# Changing a nanobody against a bacterial four helix bundle

The target is a bacterial four helix bundle protein.

Target sequence: MANIEIMKQIIRSSGSVGANYIEANEALSKKDFAMRVKICRKEAKESRYWLKLIEVMGEDTEKRRQSLINEATELMKIFGSIVEKVK

Starting nanobody, numbered sequentially along the chain: QVQLQESGGGLVQPGGSLRLSCAASGSDFIAYIMGWYRQVPGKERELVATISRRGTTVFADSARGRFTISRGNAKNTVYLQMNNLKPEDTAVYYCWSLVLEPFSPVTWGQGTQVTVSS

Structure prediction before any mutation:
Amino acid sequence: MANIEIMKQIIRSSGSVGANYIEANEALSKKDFAMRVKICRKEAKESRYWLKLIEVMGEDTEKRRQSLINEATELMKIFGSIVEKVK
Amino acid sequence: QVQLQESGGGLVQPGGSLRLSCAASGSDFIAYIMGWYRQVPGKERELVATISRRGTTVFADSARGRFTISRGNAKNTVYLQMNNLKPEDTAVYYCWSLVLEPFSPVTWGQGTQVTVSS
Repeated sequence: MANIEIMKQIIRSSGSVGANYIEANEALSKKDFAMRVKICRKEAKESRYWLKLIEVMGEDTEKRRQSLINEATELMKIFGSIVEKVK
Repeated sequence: QVQLQESGGGLVQPGGSLRLSCAASGSDFIAYIMGWYRQVPGKERELVATISRRGTTVFADSARGRFTISRGNAKNTVYLQMNNLKPEDTAVYYCWSLVLEPFSPVTWGQGTQVTVSS
């Protein structure tokens, strides 16, 4: 029951990363680009949070969960670096 | 599916210039955000520059004013022009991209060595 709600949040936040990434790539100004990348970072951080909470069964599924946490962490760092330097 | 190939690294004296290239292959579409990171052995990799599909650029403080980044005519290639190079710029330079067709993770090139020595 709690896992179903956590999965919905993962789907929402990871989808938001993609949607805002598309918007960042179409941005006509540096300010709009920065705003979209900030949202990407926020949603990647949220996705990582939900992935840390979700309970999975089996060694293979746990490895997959950890791989996704690592990917979200990498995205957070990349988006963070971009946001920091856009000033 | 998308593959990145860097070129243009090498040995250069302080004050010199190098131009790095990164070509994306494996697709006919224009890569979205592309950029360059660099890594000095024993240190974390750090952002150097990025460029969006529409040409918005971002530079690290250490690169601003000395480096420029641009996309080629076909837009599947990005160039990093590095001028007034300093020994502190010595590192392995990695091209990277995030491409969303299909959902793909961050893609990294293999790296190209830049050495600035007196």

Every structure and every shift in binding here is a model's prediction for that variant, not a measurement.

## T56R

We begin in CDR2, where the binder's Thr56 rests against the target's Lys30 and Phe33, and put in an arginine. Computed binding drops steeply. The model cannot place this candidate with confidence, so we have no new contacts to read. Perhaps a long, positive side chain is unwelcome beside a lysine. The starting design remains our template, the best design so far.

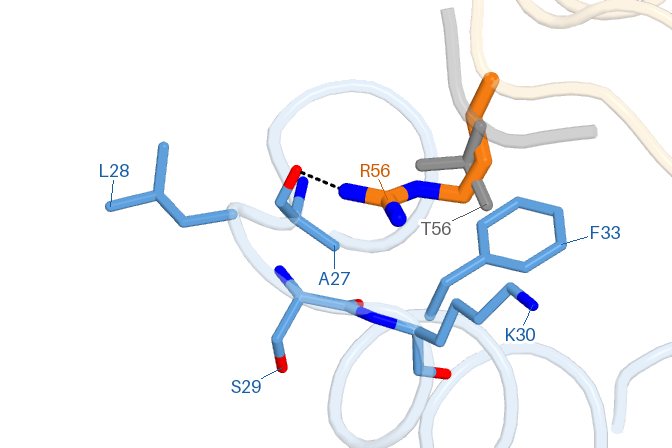
T56R near the target's Lys30 and Phe33, with the old side chain gray, the new one orange and target residues blue. These views use one predicted model apiece and draw its polar contacts as dashes; a bond that most other predictions lack is treated as absent in the text.

## I33L

Over in CDR1, Ile33 hydrogen bonds through its backbone to the target's Tyr21 and Asn25, and lies against Tyr21 and Phe33. We swap it for its isomer, leucine.

Predicted affinity is higher, and this becomes the template. The partners are the same, so contacts alone don't explain the gain. Leucine branches one carbon farther from the backbone, which may fit better against those aromatic rings.

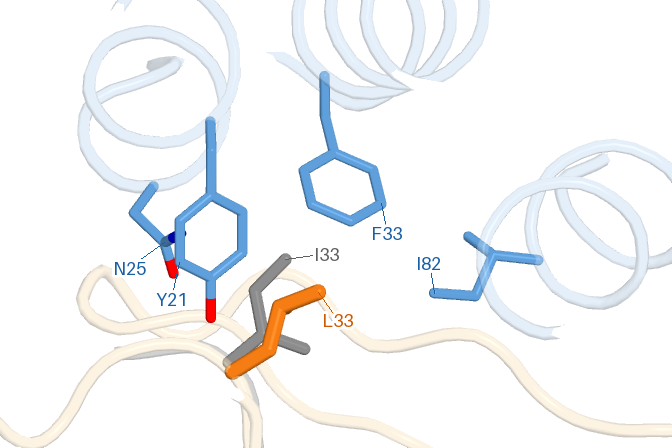
I33L with the target's Tyr21, Asn25, Phe33 and Ile82.

## Y32N/W96M

Now we shrink two aromatics together. Tyr32 in CDR1 touches the target's Tyr21 and Asn25, while Trp96 in CDR3 covers its Ile78 and Ile82.

Computed binding goes up, and we carry both changes forward. Asn32 keeps the tyrosine's partners, and Met96 holds only Ile78. Elsewhere, the binder's Tyr37 gains a hydrogen bond to the target's Ser81 and its Asp61 a salt bridge to Lys85, while its Arg54 loses a backbone hydrogen bond to Asn25. Less bulk may let the nanobody settle differently, but this candidate cannot tell us which change is responsible.

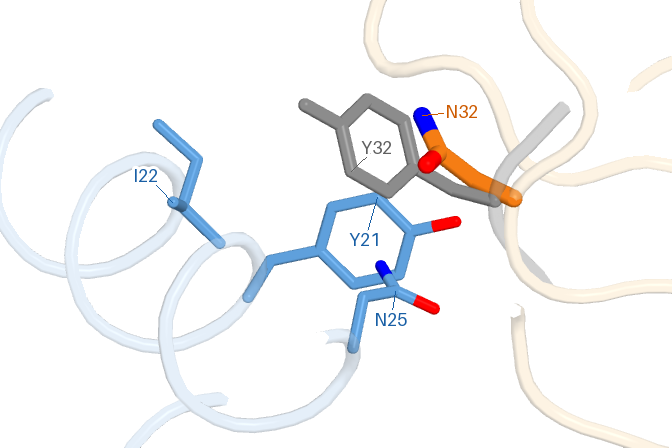
Y32N beside the target's Tyr21, Ile22 and Asn25.

## L100S

Leu100 in CDR3 leans on the target's Tyr21 and Leu75. What happens with a small, polar serine?

Predicted affinity is about the same, so the template keeps leucine. Serine still meets Tyr21 but no longer reaches Leu75, which suggests that this hydrophobic contact contributes little.

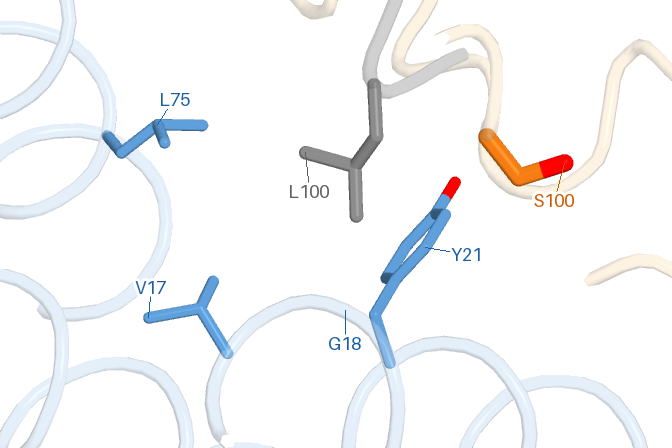
L100S with the target's Val17, Gly18, Tyr21 and Leu75.

## T56I

We return to Thr56, against the target's Lys30 and Phe33, and try isoleucine. This change is expected to help, and it joins the template.

Ile56 keeps both neighbors and extends to the target's loop residues Leu28 and Ser29, although the binder's Tyr37 loses its bond to Ser81. Isoleucine branches like threonine but trades the hydroxyl for a larger hydrocarbon group. That probably suits a surface formed by a leucine, a phenyl ring and the nonpolar stem of a lysine.

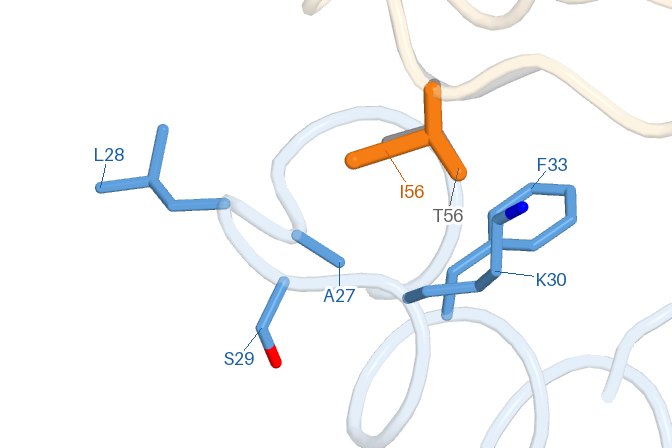
T56I alongside the target's Leu28, Ser29, Lys30 and Phe33.

## N32Y/I56T

This candidate restores two starting residues. Asn32 touches the target's Tyr21 and Asn25, and Ile56 spans Leu28, Ser29, Lys30 and Phe33.

Computed binding falls a long way, and we keep the template. Tyr32 has the same partners as asparagine, but Thr56 retains only Phe33. The binder's Tyr37 regains its bond to Ser81, evidently without making up the difference. Losing the grip on the target's loop is a plausible cause, though position 32 may share the blame.

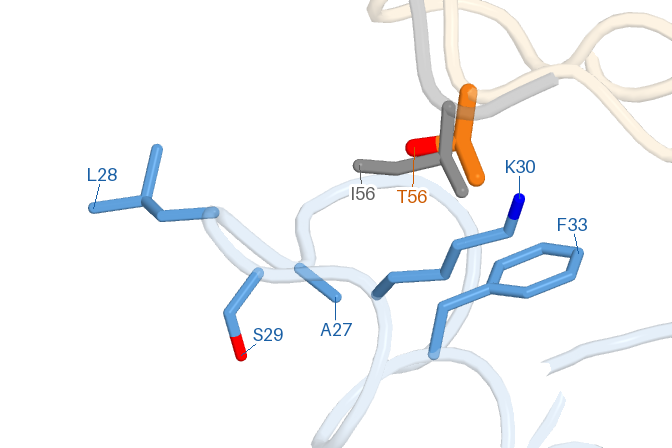
I56T with the target's Leu28, Ser29, Lys30 and Phe33.

## V58I

Farther along CDR2, Val58 sits against the target's Lys85 and Val86. Isoleucine makes it one carbon larger.

We see essentially no change in computed binding, and valine stays. Ile58 additionally reaches the target's Lys30 and Phe33, and the Tyr37 bond to Ser81 appears again. So touching more of the target does not automatically improve the prediction.

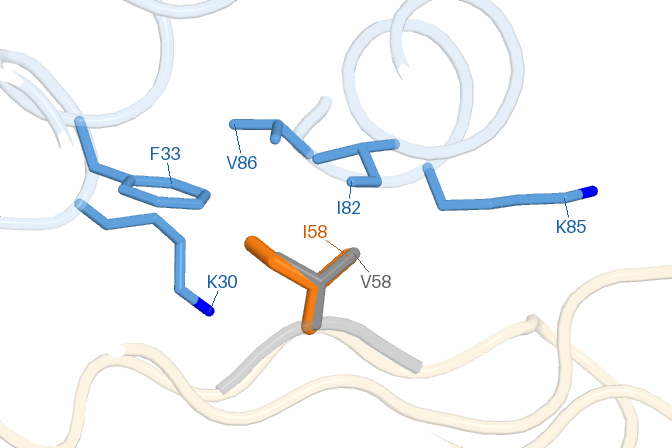
V58I among the target's Lys30, Phe33, Lys85 and Val86.

## L33S/V58D

Here two hydrophobic positions turn polar. Leu33 lies against the target's Tyr21 and Phe33, with backbone bonds to Tyr21 and Asn25, and Val58 meets Lys85 and Val86.

Predicted affinity is far lower, and the template stands. No reliable arrangement of the complex emerges. Serine may leave a gap beside the rings, and aspartate may be costly to bury despite the nearby lysine, but we cannot separate those effects.

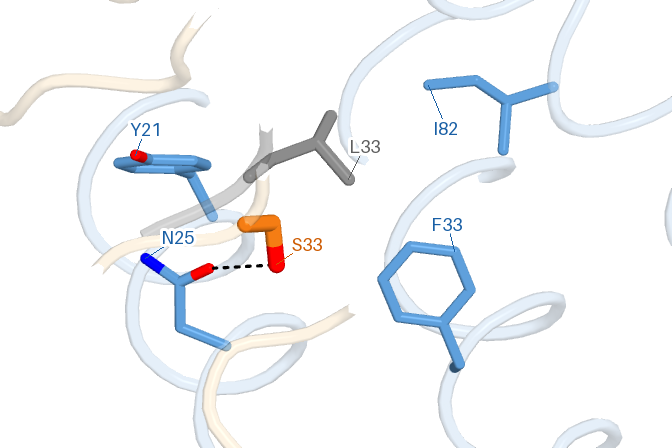
L33S with the target's Tyr21, Asn25, Phe33 and Ile82.

## R54W/I56W

Next we put two tryptophans into CDR2. Arg54 forms a salt bridge with the target's Glu26 and touches Leu28, while Ile56 covers Leu28 through Lys30, plus Phe33.

The pair is expected to hurt badly, so we leave it behind. Again the model is unsure how the proteins meet. Tryptophan cannot supply arginine's charge, and two large rings so close together may crowd the target's loop.

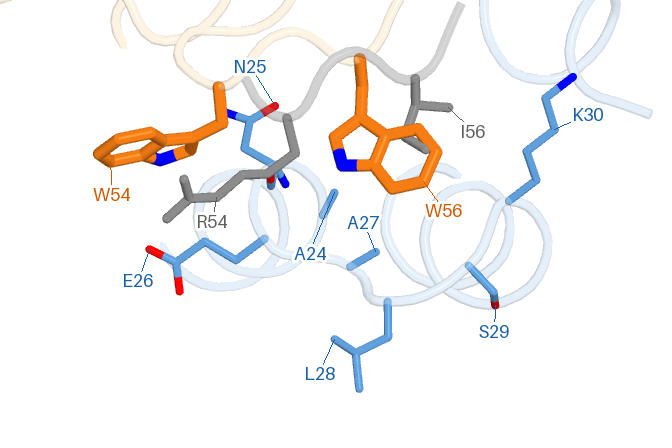
R54W/I56W along the target's stretch from Ala24 to Lys30.

## F59I

Phe59 in CDR2 only grazes the target's Lys85, and we replace it with isoleucine. Computed binding goes down, so phenylalanine stays.

Ile59 is just as peripheral, but its neighbors change. The binder's Ala60 now touches Lys85, and its Arg64 loses a hydrogen bond to that lysine's backbone, while also moving away from the like-charged Lys87. The phenyl ring may therefore work indirectly, by supporting this stretch of the nanobody.

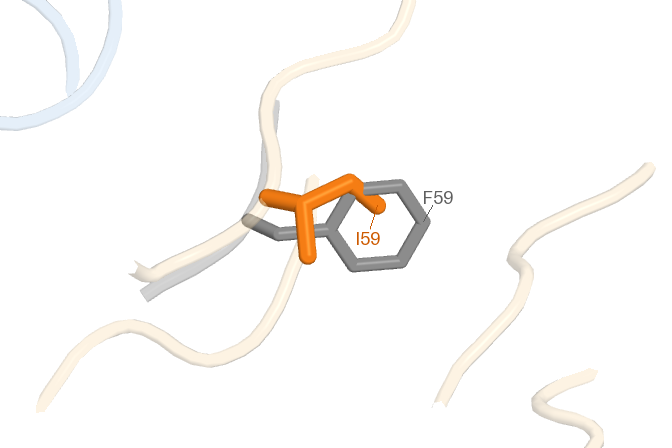
F59I, with no target residue close enough to be drawn.

## L33V/F103W

We shorten Leu33, which contacts the target's Tyr21, Asn25 and Phe33, and enlarge Phe103, a CDR3 residue with no consistent partner.

For this candidate, predicted affinity is lower, and neither change is kept. Val33 still touches both rings but loses its backbone bond to Asn25, as does the binder's Arg53. Trp103 merely brushes the target's Glu71. Weaker anchoring at Asn25 is a likely explanation, though either change could contribute.

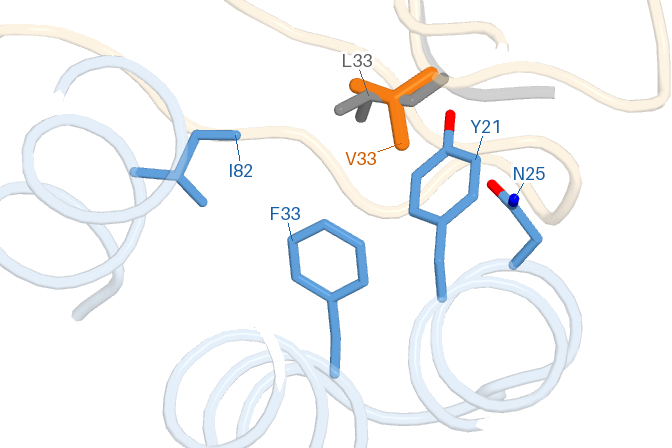
L33V near the target's Tyr21, Asn25, Phe33 and Ile82.

## N32Y

Now we restore tyrosine alone at position 32, where asparagine touches the target's Tyr21 and Asn25. Computed binding declines, and the template keeps Asn32.

Tyrosine has those same partners, so the contacts leave the reason open. The compact amide may simply fit better. This does isolate a preference for asparagine, and since the loss is smaller than with N32Y/I56T, it supports a separate contribution from Ile56.

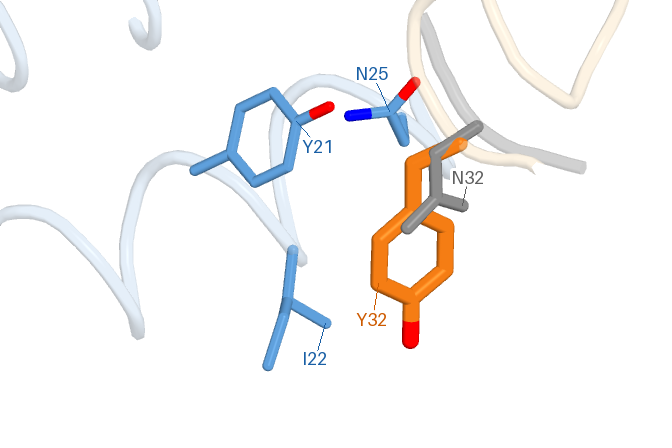
N32Y next to the target's Tyr21, Ile22 and Asn25.

## T57L/V58F

Thr57 in CDR2 makes a backbone hydrogen bond to the target's Lys30, and Val58 meets Lys85 and Val86. We make both larger.

Together they are expected to hurt, and the template is unchanged. Leu57 loses the bond and hardly reaches Lys30. Phe58 trades Lys85 for Lys30, Phe33 and Ile82. Farther away, the binder's Leu33 and Arg53 lose their backbone bonds to Asn25, and Leu33 parts from the target's Phe33. The added bulk may lever the nanobody out of position.

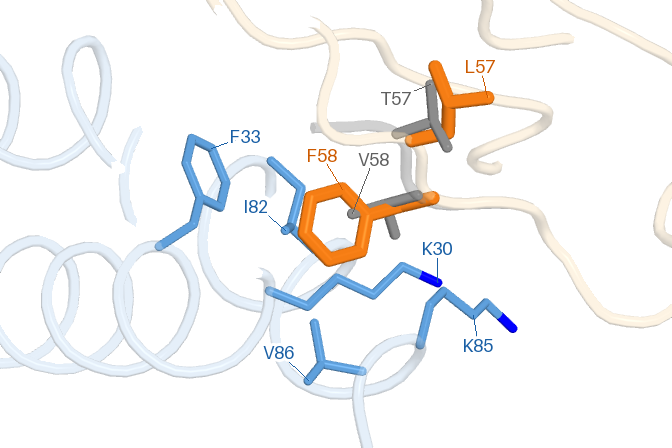
T57L/V58F with the target's Lys30, Phe33, Ile82, Lys85 and Val86.

## R54L

Consider Arg54 by itself, paired with the target's Glu26 and touching Leu28. We substitute leucine.

Predicted affinity comes out lower, so arginine stays. Leu54 still touches Glu26, but has no salt bridge and misses Leu28. Arginine's charge and reach both seem useful here.

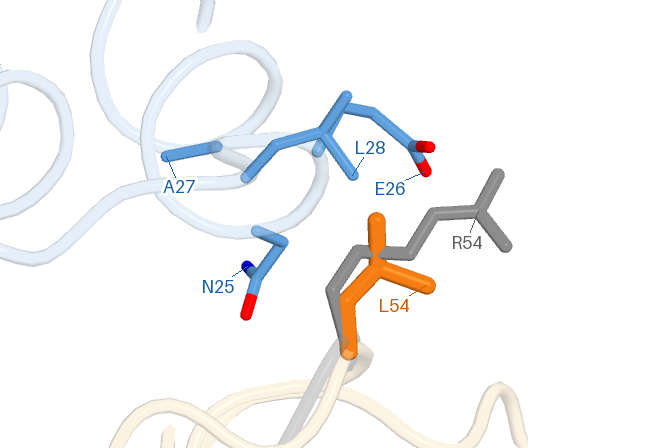
R54L beside the target's Asn25, Glu26, Ala27 and Leu28.

## R54V/T57Y

This time valine replaces Arg54, the partner of the target's Glu26 and Leu28, and tyrosine replaces Thr57, whose backbone bonds to Lys30.

Down goes computed binding, by a wide margin, and we keep neither. Val54 touches Glu26 without a salt bridge, while Tyr57 preserves the backbone bond. The binder's Arg64 loses its bond to Lys85, although its Tyr37 and Phe103 pick up the target's Ser81 and Leu68, respectively. The missing charge fits what we saw with leucine, but the larger drop could come from either position.

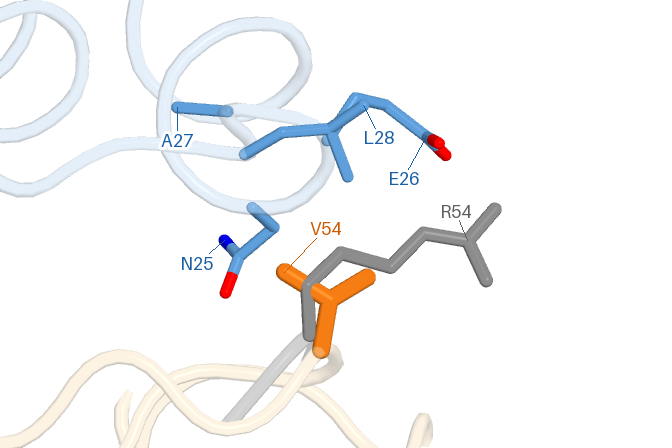
R54V with the target's Asn25, Glu26, Ala27 and Leu28.

## F103N

Phe103 has no lasting contact with the target, and we try asparagine there. Predicted affinity holds roughly level, and the template remains as it is.

Asn103 finds no regular partner either, and the binder's Asn32 loses touch with the target's Tyr21. Position 103 apparently contributes little directly.

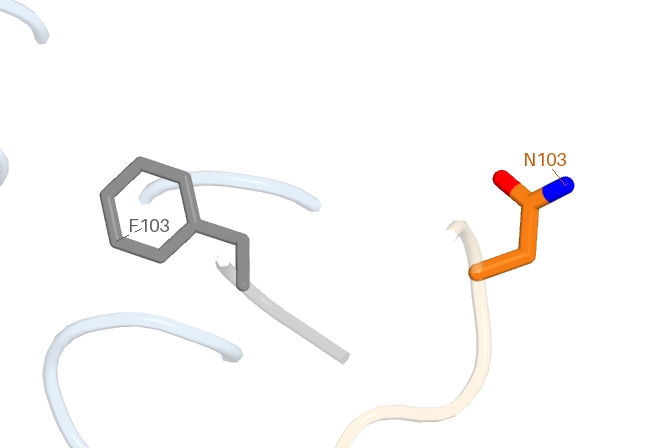
F103N with the old binder laid onto the new pose, and no target residue near enough to draw.

## I56F/F103I

We exchange residue types between Ile56, which covers the target's Leu28, Ser29, Lys30 and Phe33, and Phe103, which stays mostly clear of the target.

This combination is expected to hurt, and we pass it over. Phe56 keeps isoleucine's partners, and Ile103 just skims the target's Glu71. But the binder's Leu33 and Arg53 lose their backbone bonds to Asn25, and Leu33 loses the target's Phe33. We saw that pattern with T57L/V58F, so extra bulk in CDR2 is a reasonable suspect, though it is not isolated here.

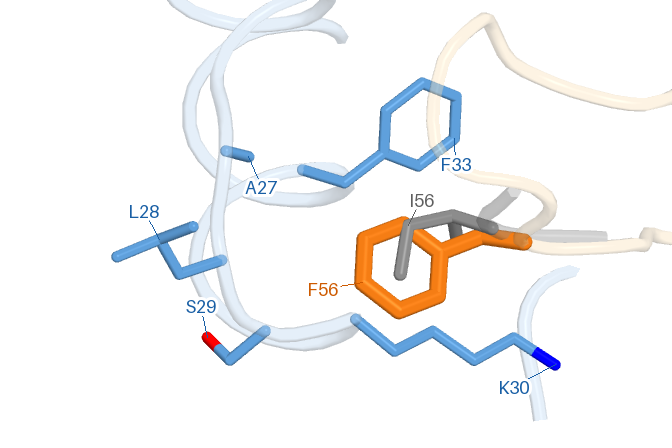
I56F against the target's Leu28, Ser29, Lys30 and Phe33.

## What this target wants

The best design overall carries Y32N/I33L/W96M/T56I. Its predicted affinity is far higher than at the start, and the model is confident about its interface.

Final sequence: QVQLQESGGGLVQPGGSLRLSCAASGSDFIANLMGWYRQVPGKERELVATISRRGITVFADSARGRFTISRGNAKNTVYLQMNNLKPEDTAVYYCMSLVLEPFSPVTWGQGTQVTVSS

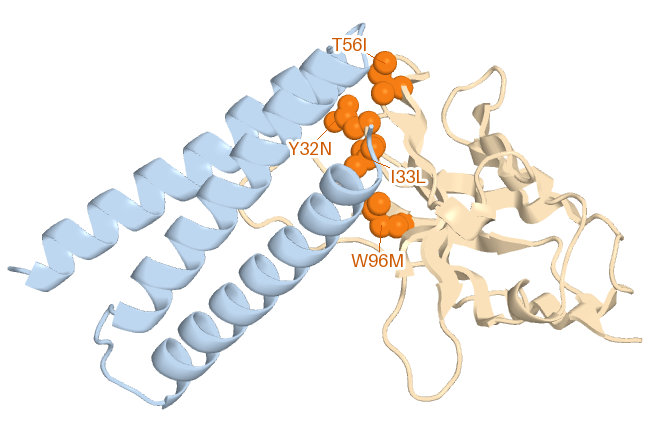
The final complex, with the target pale blue, the binder pale orange and side chains that differ from the start as orange spheres.

So what do the predictions favor? Around the target's Tyr21, Asn25 and Phe33, they favor leucine at binder position 33 and asparagine over tyrosine at 32. Along the target's loop, they favor a medium-sized hydrophobic residue, isoleucine, at 56, and a long, positive arginine at 54, which joins Arg53 in pairing with Glu26. Position 58 accepts valine or isoleucine, and 59 prefers phenylalanine to isoleucine.

The modelled interface also rests on contacts we never change. The binder's Leu98 meets the target's Tyr21 and Phe79, its Val106 and Trp108 lie by Glu74 and Ile78, and its Asp61 pairs with Lys85 and Lys87. Met96 comes along without a test of its own, while positions 100 and 103 each tolerate a small polar residue.

The predictions argue against arginine at 56, against removing the charge at 54 and, less certainly, against adding large rings at 56 to 58 or making 33 and 58 polar together. Above all, they favor a close fit that preserves the backbone hydrogen bonds to the target's Asn25, since every candidate seen to lose those from positions 33 and 53 has lower computed binding.